Shaping a minibinder against an AcrR family regulator

The starting design is a 63-residue minibinder that lays two helices and a stretch of loop against a mostly helical patch of its target, a bacterial transcriptional regulator of the AcrR family.

The target sequence: MAQRGRPRGFDRDHALRRAMELFWQVGYEGASLTALTTAMGITPPSLYAAFGDKEALFREAVGLYDRTEGAEADRALWTEPTARGAVREMLLANVAASTDPHKPSGCMIVLAAMTGPARGDQVRAFLAESRRTSAEALRRRLDDGRRSGELPPDTDIDTLAGFYVTVLHGLSIQARDGAGRAALAAVVEQAMRAWPAAGHPPADLVRAGAPTARAGRRPGGPSGP

The starting binder: MKNFFFYPIPKGRLLAISEALSEELDKRFPNPKEYGKARRKFFTLLFKSGKKKVTFEELLEKV

Here is the predicted structure of the unmutated complex.
């Protein structure tokens, strides 16, 4: 009875990778159980026995994505010598992962559950939490840079992290829209031009009037004290 | 913070490690530049361990 026409098992790791690639390409709602089992090369009973259900399979697929496609970005964020370098290399790692021609474009964590039922959707909530965890990791690295003296002590860490998280997610969307690696790397370099300079203007420039314009001083203008 | 497997480590666990490390490094390195060097050394050692099981205390001793 058992094993009529098939071996007794399948390569679970291979099947999970195939599921991850499908979810990455078409999203959670776009991946029917039939499409999943076909891509994975297994039967529906085997999927349920090995992974539980579609949501459990998706959670495992996100975990695989994080530890494979997200690995270099994580390394960069935590180990680069400077916070500026950490942000730059994390963004470039995302560009590389998002633009590999042999893989789906963009980032699964950004793209896989952007649409679908809003209320009670645990998959969308799961990905939002994953994105929030990534944003917090970035915020932490920037705060460490402020604590270590690289960034000015008055740096608004929350706003700076929000800016680079916005860039990170936008790179994913543009990659999905067909932007190439070189173009997105140029966007990263532009984003790095926004990195904070010295936190305070020179005292002489702020005491008499804002150095807000390049208008020349007029003779007889207000004398500073 | 005990019994880590190195890489890959879930992002939430890295955040917990980072928070615990900050508490210890504040005690050991009040100078901001030395603090930053020790922090990066800790994470570099963490990621270089590969799949070798190490503990927070073992890594902290090496910074």
């Amino acid at each position: 009875m058992a094993q009529r026409g098939r071996p007794r098992g399948f390569d679970r790791d291979h099947a999970l990778r195939r599921a991850m690639e499908l979810f990455w390409q078409v999203g959670y709602e776009g991946a029917s159980l039939t499409a999943l089992t076909t891509a994975m090369g297994i039967t529906p009973p085997s999927l349920y026995a090995a992974f539980g259900d579609k949501e459990a399979l998706f959670r495992e697929a996100v975990g695989l994505y994080d530890r494979t496609e997200g690995a270099e970005a994580d390394r960069a964020l935590w180990t680069e010598p400077t916070a500026r370098g950490a942000v730059r290399e994390m963004l470039l790692a995302n560009v590389a992962a998002s633009t590999d021609p042999h893989k789906p474009s963009g980032c699964m964590i950004v793209l896989a559950a952007m649409t679908g039922p809003a209320r009670g959707d645990q998959v969308r909530a799961f990905l939002a939490e994953s994105r929030r965890t990534s944003a917090e990791a970035l915020r932490r690295r920037l705060d460490d840079g402020r604590r270590s003296g690289e960034l000015p002590p008055d740096t608004d860490i929350d706003t700076l992290a929000g800016f680079y998280v916005t860039v990170l997610h936008g790179l994913s969307i543009q990659a999905r829209d067909g932007a190439g690696r070189a173009a997105l790397a140029a966007v990263v370099e532009q984003a790095m031009r926004a990195w904070p300079a010295a936190g305070h203007p020179p005292a002489d420039l702020v005491r008499a009037g804002a150095p807000t314009a390049r208008a020349g001083r007029r003779p007889g203008g207000p004398s500073g004290p | 913070m005990k019994n880590f497997f190195f890489y890959p480590i879930p992002k939430g666990r890295l955040l917990a490690i980072s928070e615990a490390l900050s508490e210890e490094l504040d005690k050991r390195f009040p100078n901001p530049k030395e603090y930053g060097k020790a922090r990066r050394k800790f994470f570099t050692l963490l990621f270089k361990s590969g799949k070798k099981k190490v503990t927070f205390e073992e890594l902290l001793e090496k910074v």

All structures and effects on binding described here are computed, not measured.

On the binder's first helix, Leu14, Leu15 and Ser18 gather around the target's Trp78, joined by Phe43 and Phe47 from the second helix. To one side, binder Lys11 forms salt bridges with target Asp66 and Asp74. To the other, binder Asp26, Tyr35 and Arg39 meet the target helix carrying Asp144 and Arg147. Each mutant is built from and compared with the template, meaning the best design so far.

The first mutant changes binder Leu15 to Met, and predicted binding stays about the same. Methionine lies against target Trp78, Glu136 and Ala137 just as leucine does, which suggests that either flexible hydrophobic chain can fill this space. The starting design remains the template.

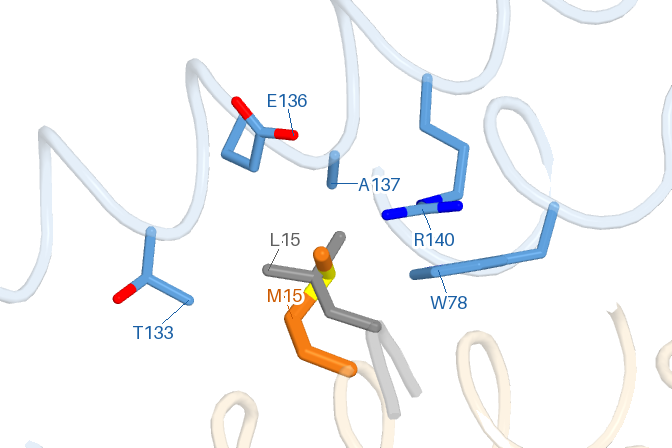
Binder Leu15 to Met, with the old side chain in gray, the new one in orange, and target Trp78, Thr133, Glu136, Ala137 and Arg140 in blue. In every panel, a dashed line is a polar contact in that particular model; only those that persist from model to model count as bonds in the text.

Changing binder Leu14 to Arg together with Asp26 to Glu is predicted to destabilize the complex. In the template, Leu14 rests on target Trp78 and Asp26 pairs with target Arg147. The mutant cannot be placed reliably, so its contacts are unknown. Putting a charge in a hydrophobic cluster seems more disruptive than lengthening an acid, but either could be responsible, and both are dropped.

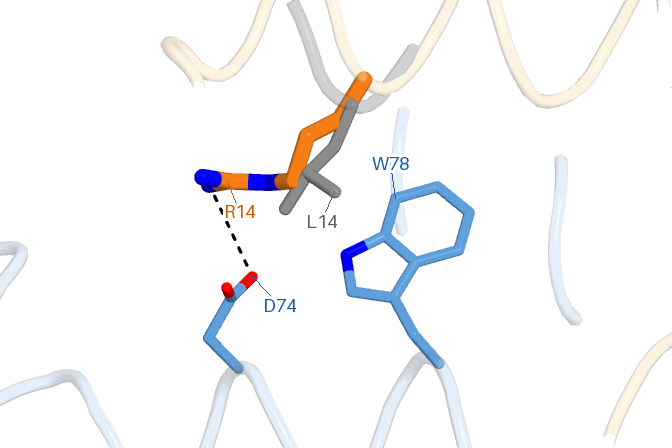
Binder Leu14 to Arg, beside target Asp74 and Trp78.

With Leu15 to Phe and Phe47 to Gly, the binder comes out behind in the prediction. Its Phe47 normally spreads across target Asp74, Arg75, Trp78 and Thr79. Glycine removes that ring and tends to loosen helices, while phenylalanine may crowd the space Leu15 occupies. The mutant's position is too uncertain to check either idea, and the template stands.

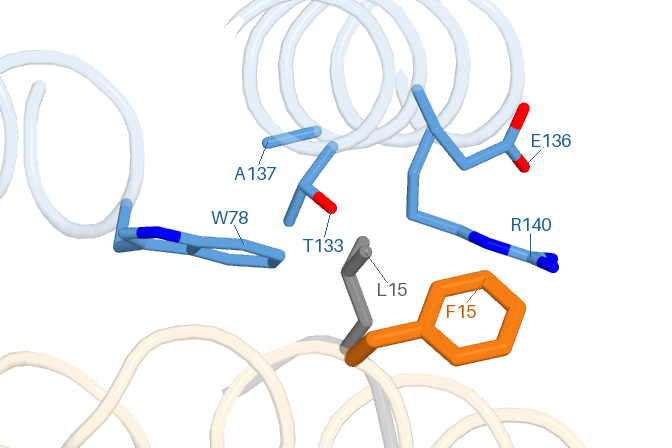
Binder Leu15 to Phe, laid onto the earlier design's pose near target Trp78, Glu136, Ala137 and Arg140.

Binder Lys33 to Thr makes no appreciable difference to the prediction. Both side chains only graze target Ser148, so there seems to be little interaction to gain or lose. Lysine stays.

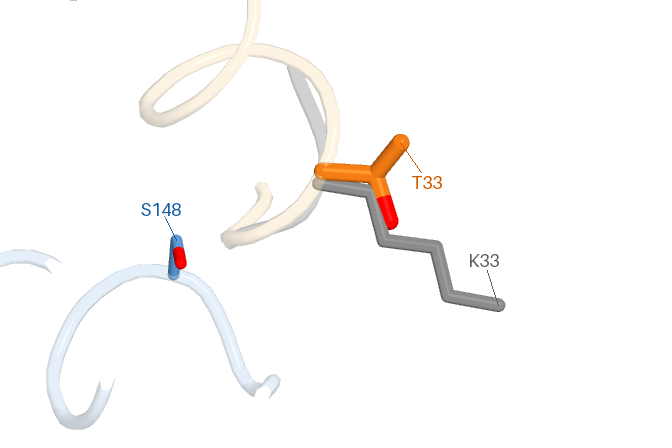
Binder Lys33 to Thr, with target Ser148.

The mutant taking binder Phe43 to Lys is predicted to bind more weakly. Phenylalanine sits against target Trp78, whereas the lysine version finds no dependable placement. A thin, charged chain is probably a poor replacement for a broad nonpolar ring next to tryptophan, and Phe43 is retained.

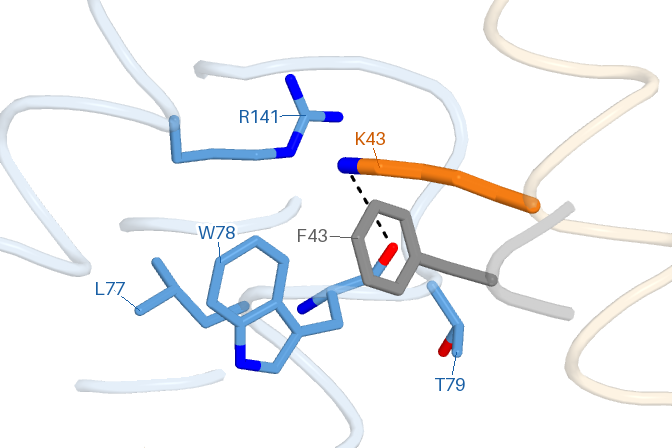
Binder Phe43 to Lys, among target Leu77, Trp78, Thr79 and Arg141.

Binder Lys11 to Ser is predicted to stabilize the complex. Lysine's salt bridges to target Asp66 and Asp74 give way to hydrogen bonds with the same acids, along with a backbone hydrogen bond to Asp66. Opposite charges look like the natural match, but a long lysine gives up much of its freedom when pinned down. Serine may let this part of the helix settle closer at less cost. This mutant becomes the template.

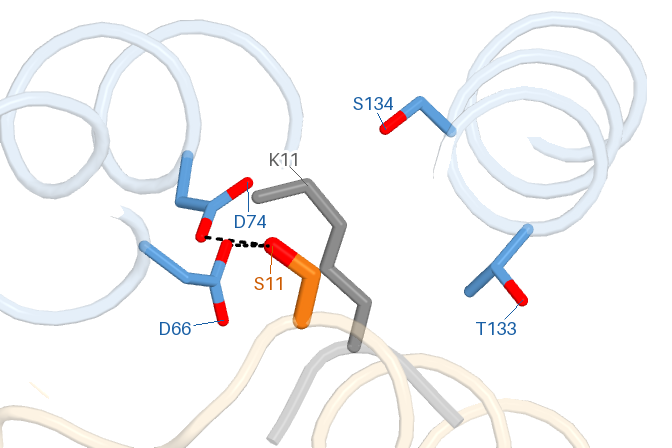
Binder Lys11 to Ser, with target Asp66, Asp74, Thr133 and Ser134.

Next come binder Ser11 to Pro and Arg39 to Leu, which together fall far behind in the prediction. No trustworthy arrangement emerges, but chemistry suggests problems at both sites. Proline has neither a hydroxyl nor a backbone NH to offer target Asp66 and Asp74, and leucine cannot reproduce arginine's salt bridge to target Asp144. Their effects cannot be separated, and neither is kept.

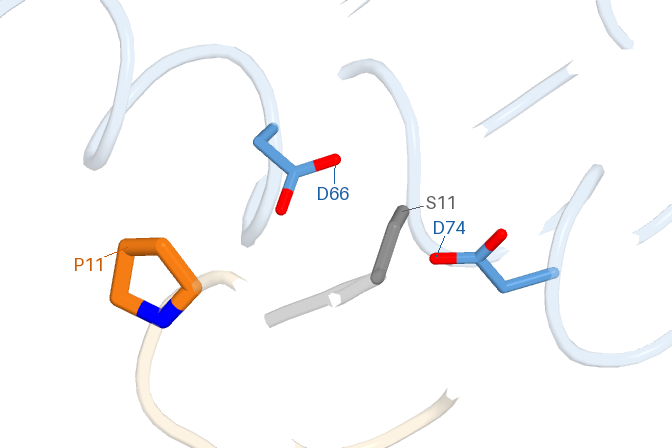
Binder Ser11 to Pro, overlaid on the earlier design's pose beside target Asp66 and Asp74.

Turning binder Pro10 to Gly gives a mutant predicted to bind more tightly. The proline, in the loop just before the first helix, only brushes target Asp66 and Arg67. Glycine does the same and also comes near target Asp74, which is too little to explain the gain. A more flexible backbone might help the neighboring Ser11 meet its partners. Gly10 is carried forward.

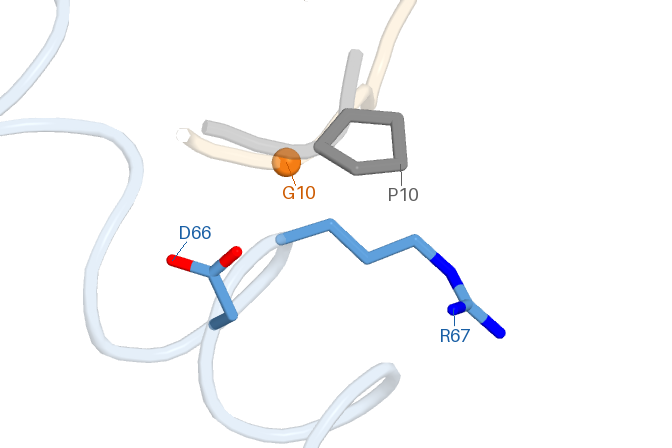
Binder Pro10 to Gly, near target Asp66 and Arg67.

In the same loop, binder Pro8 to Ser is predicted to destabilize the complex. The proline ring leans on target Arg67, which serine hardly reaches. Lost packing, perhaps along with lost stiffness, is a plausible cause, so removing a proline need not have the same effect even two positions apart. The template keeps Pro8.

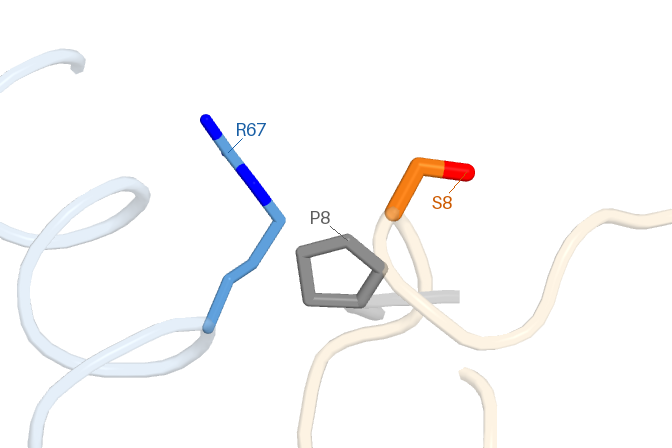
Binder Pro8 to Ser, with target Arg67.

With Phe43 to Arg, the binder is predicted to bind far more weakly. The ring that meets target Trp78 is gone, and the model no longer settles on a clear binding mode. Both lysine and arginine fare poorly here, possibly because they give up aromatic packing and also bring positive charge near target Arg141. The substitution is discarded.

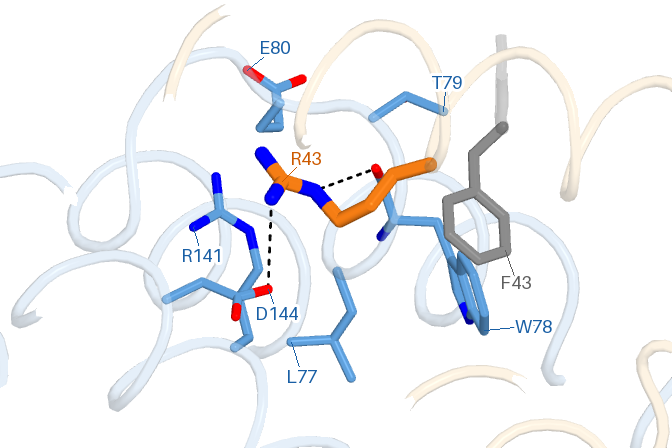
Binder Phe43 to Arg, with target residues including Trp78, Thr79, Arg141 and Asp144.

Binder Arg40 to His comes out ahead in the prediction. Arginine hydrogen bonds to the backbone of target Pro81 but sits close to the like charge of target Arg141. Histidine still packs against Pro81 and bonds to the backbone of target Thr79 instead. Being mostly neutral, it probably relieves the repulsion. Contacts also appear elsewhere, including binder Leu15 against target Arg140 and a hydrogen bond from binder Tyr35 to target Asp144. His40 joins the template.

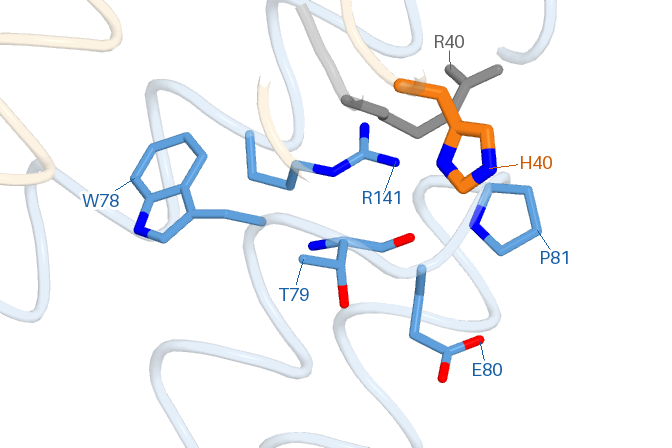
Binder Arg40 to His, with target Trp78, Thr79, Glu80, Pro81 and Arg141.

Pairing binder Ile9 to Leu with Ser18 to Ala is predicted to stabilize the complex. Position 9 has only glancing contact with target Arg67 and Asp74 in either form. At position 18, alanine keeps the contact with target Trp78 and adds one with target Arg140. Farther along, binder Tyr35 now presses on target Asp144, and binder Arg39 bonds to the backbone of target Glu80. Alanine favors helices and may suit the nonpolar surroundings better than serine, but the gain belongs to the pair, and both are carried forward.

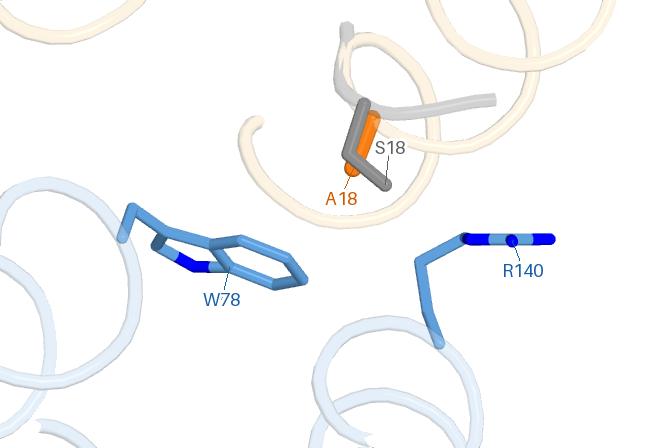
Binder Ser18 to Ala, beside target Trp78 and Arg140.

A mutant with binder Phe5 to Leu and Gly12 to Ser draws roughly level with the template in the prediction. Position 5 makes no lasting contact with either side chain. Gly12 skims target Asp66 and Thr133, and serine skims only Thr133. So little changes at the interface that a tie is unsurprising, and neither substitution is adopted.

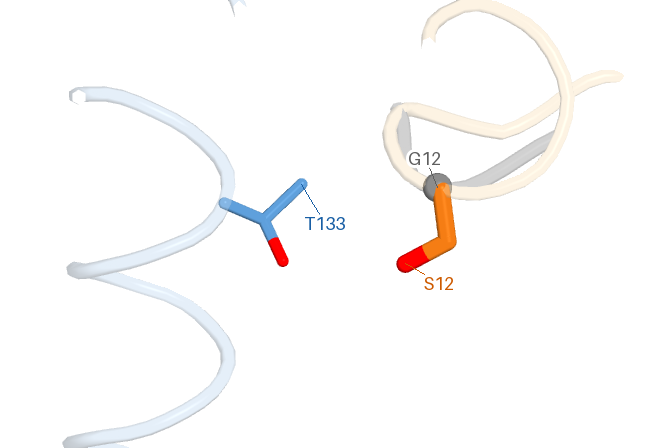
Binder Gly12 to Ser, with target Thr133.

Together, binder Leu15 to Arg and Ala18 to Asp are predicted to destabilize the complex severely. Leucine's packing against target Glu136, Ala137 and Arg140 is replaced by an arginine contact with target Thr133. Asp18 stays against target Trp78 and forms a salt bridge to Arg140, and binder Arg39 gains one to target Asp144. However, binder Ser11 loses its hydrogen bond to target Asp74, and binder Tyr35 loses its bond to Asp144. New salt bridges apparently do not repay the cost of putting charges into this closely packed region. The template is unchanged.

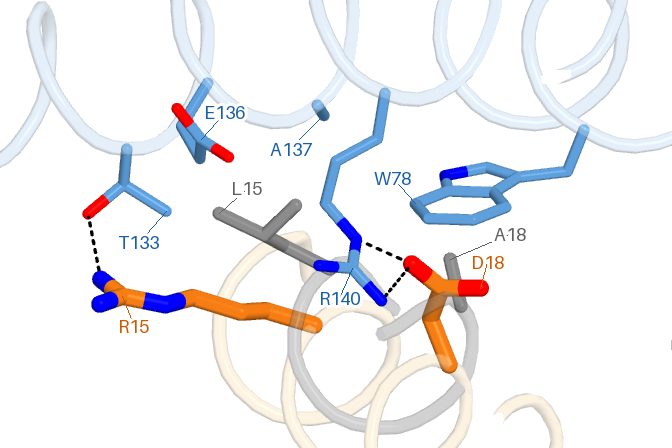
Binder Leu15 to Arg and Ala18 to Asp, with target Trp78, Thr133, Glu136, Ala137 and Arg140.

Binder Tyr35 to Phe leaves predicted binding about where it is. Removing the hydroxyl costs the hydrogen bond to target Asp144, but the ring still covers target Asp144, Arg147 and Ser148, and binder Ser22 picks up a bond to Asp144. Either the ring does most of the work or the serine compensates. Tyrosine stays.

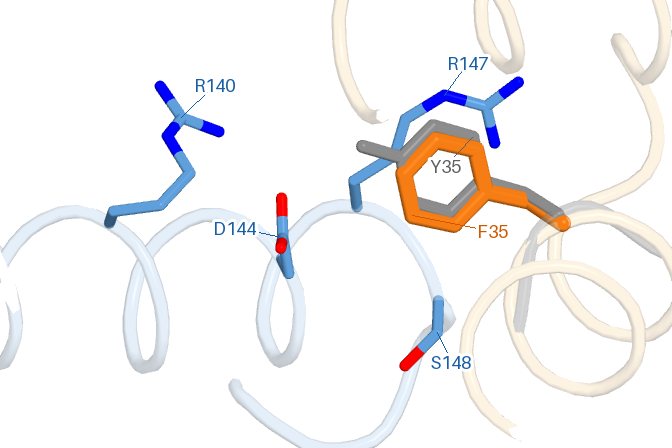
Binder Tyr35 to Phe, with target Arg140, Asp144, Arg147 and Ser148.

On its own, binder Phe5 to Leu is essentially neutral in the prediction. Neither residue engages the target consistently, in agreement with the earlier paired mutant, and Phe5 remains.

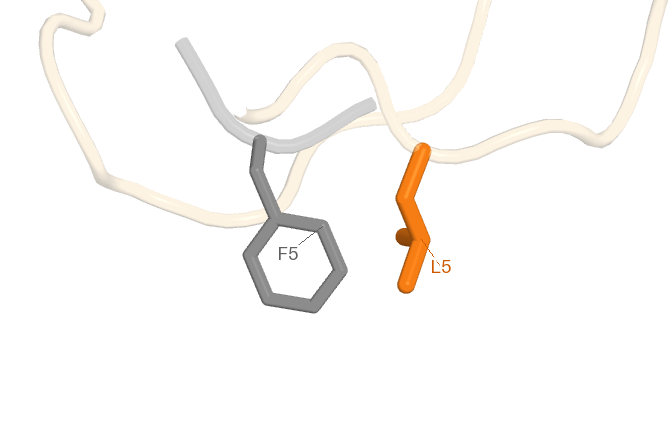
Binder Phe5 to Leu, with the old binder laid onto the new pose and no target residue close enough to draw.

The best design overall carries Ile9 to Leu, Pro10 to Gly, Lys11 to Ser, Ser18 to Ala and Arg40 to His. It comes out far ahead of the starting design in the prediction, with a confidently modelled interface.

Its sequence: MKNFFFYPLGSGRLLAIAEALSEELDKRFPNPKEYGKARHKFFTLLFKSGKKKVTFEELLEKV

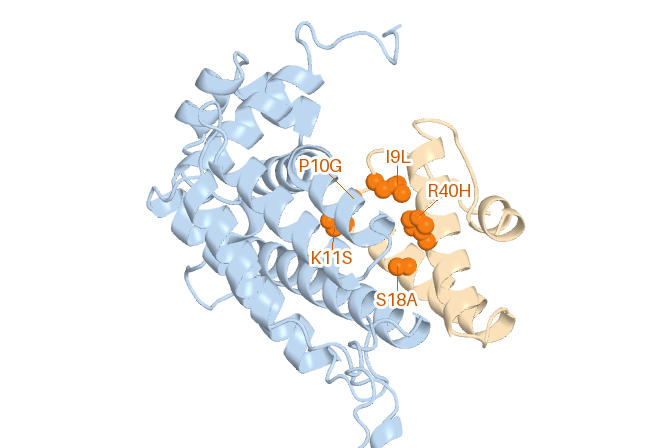
The whole final complex, with the target in pale blue, the binder in pale orange and the side chains that differ from the start as orange spheres.

Against this target, the predictions favor a nonpolar center on and around target Trp78. The binder supplies it through Leu14, a small Ala18 and the aromatic rings of Phe43 and Phe47, with leucine or methionine at position 15 facing target Glu136 and Ala137. Every mutant that adds charge to this center falls behind, although only at position 43 is that tested in isolation.

At the edges, the predictions favor compact hydrogen-bonding residues over long cations at two binder positions: Ser11 facing target Asp66 and Asp74, and His40 facing the backbone of target Thr79. The binder's loop does best with proline at 8, against target Arg67, and glycine at 10. On the opposite side, binder position 35 can be tyrosine or phenylalanine, lying over target Asp144, Arg147 and Ser148. Binder Glu19 and Ser22 engage target Arg140, and binder Arg39 bonds to the target backbone, though none is tested alone. The substitutions tried at binder positions 5, 12 and 33 offer little. The predictions argue against charge in the center, especially a cation at 43, and against losing the packing of Pro8. Less certainly, since the evidence comes from paired substitutions, they also argue against proline at 11 and against stripping the ring from position 47.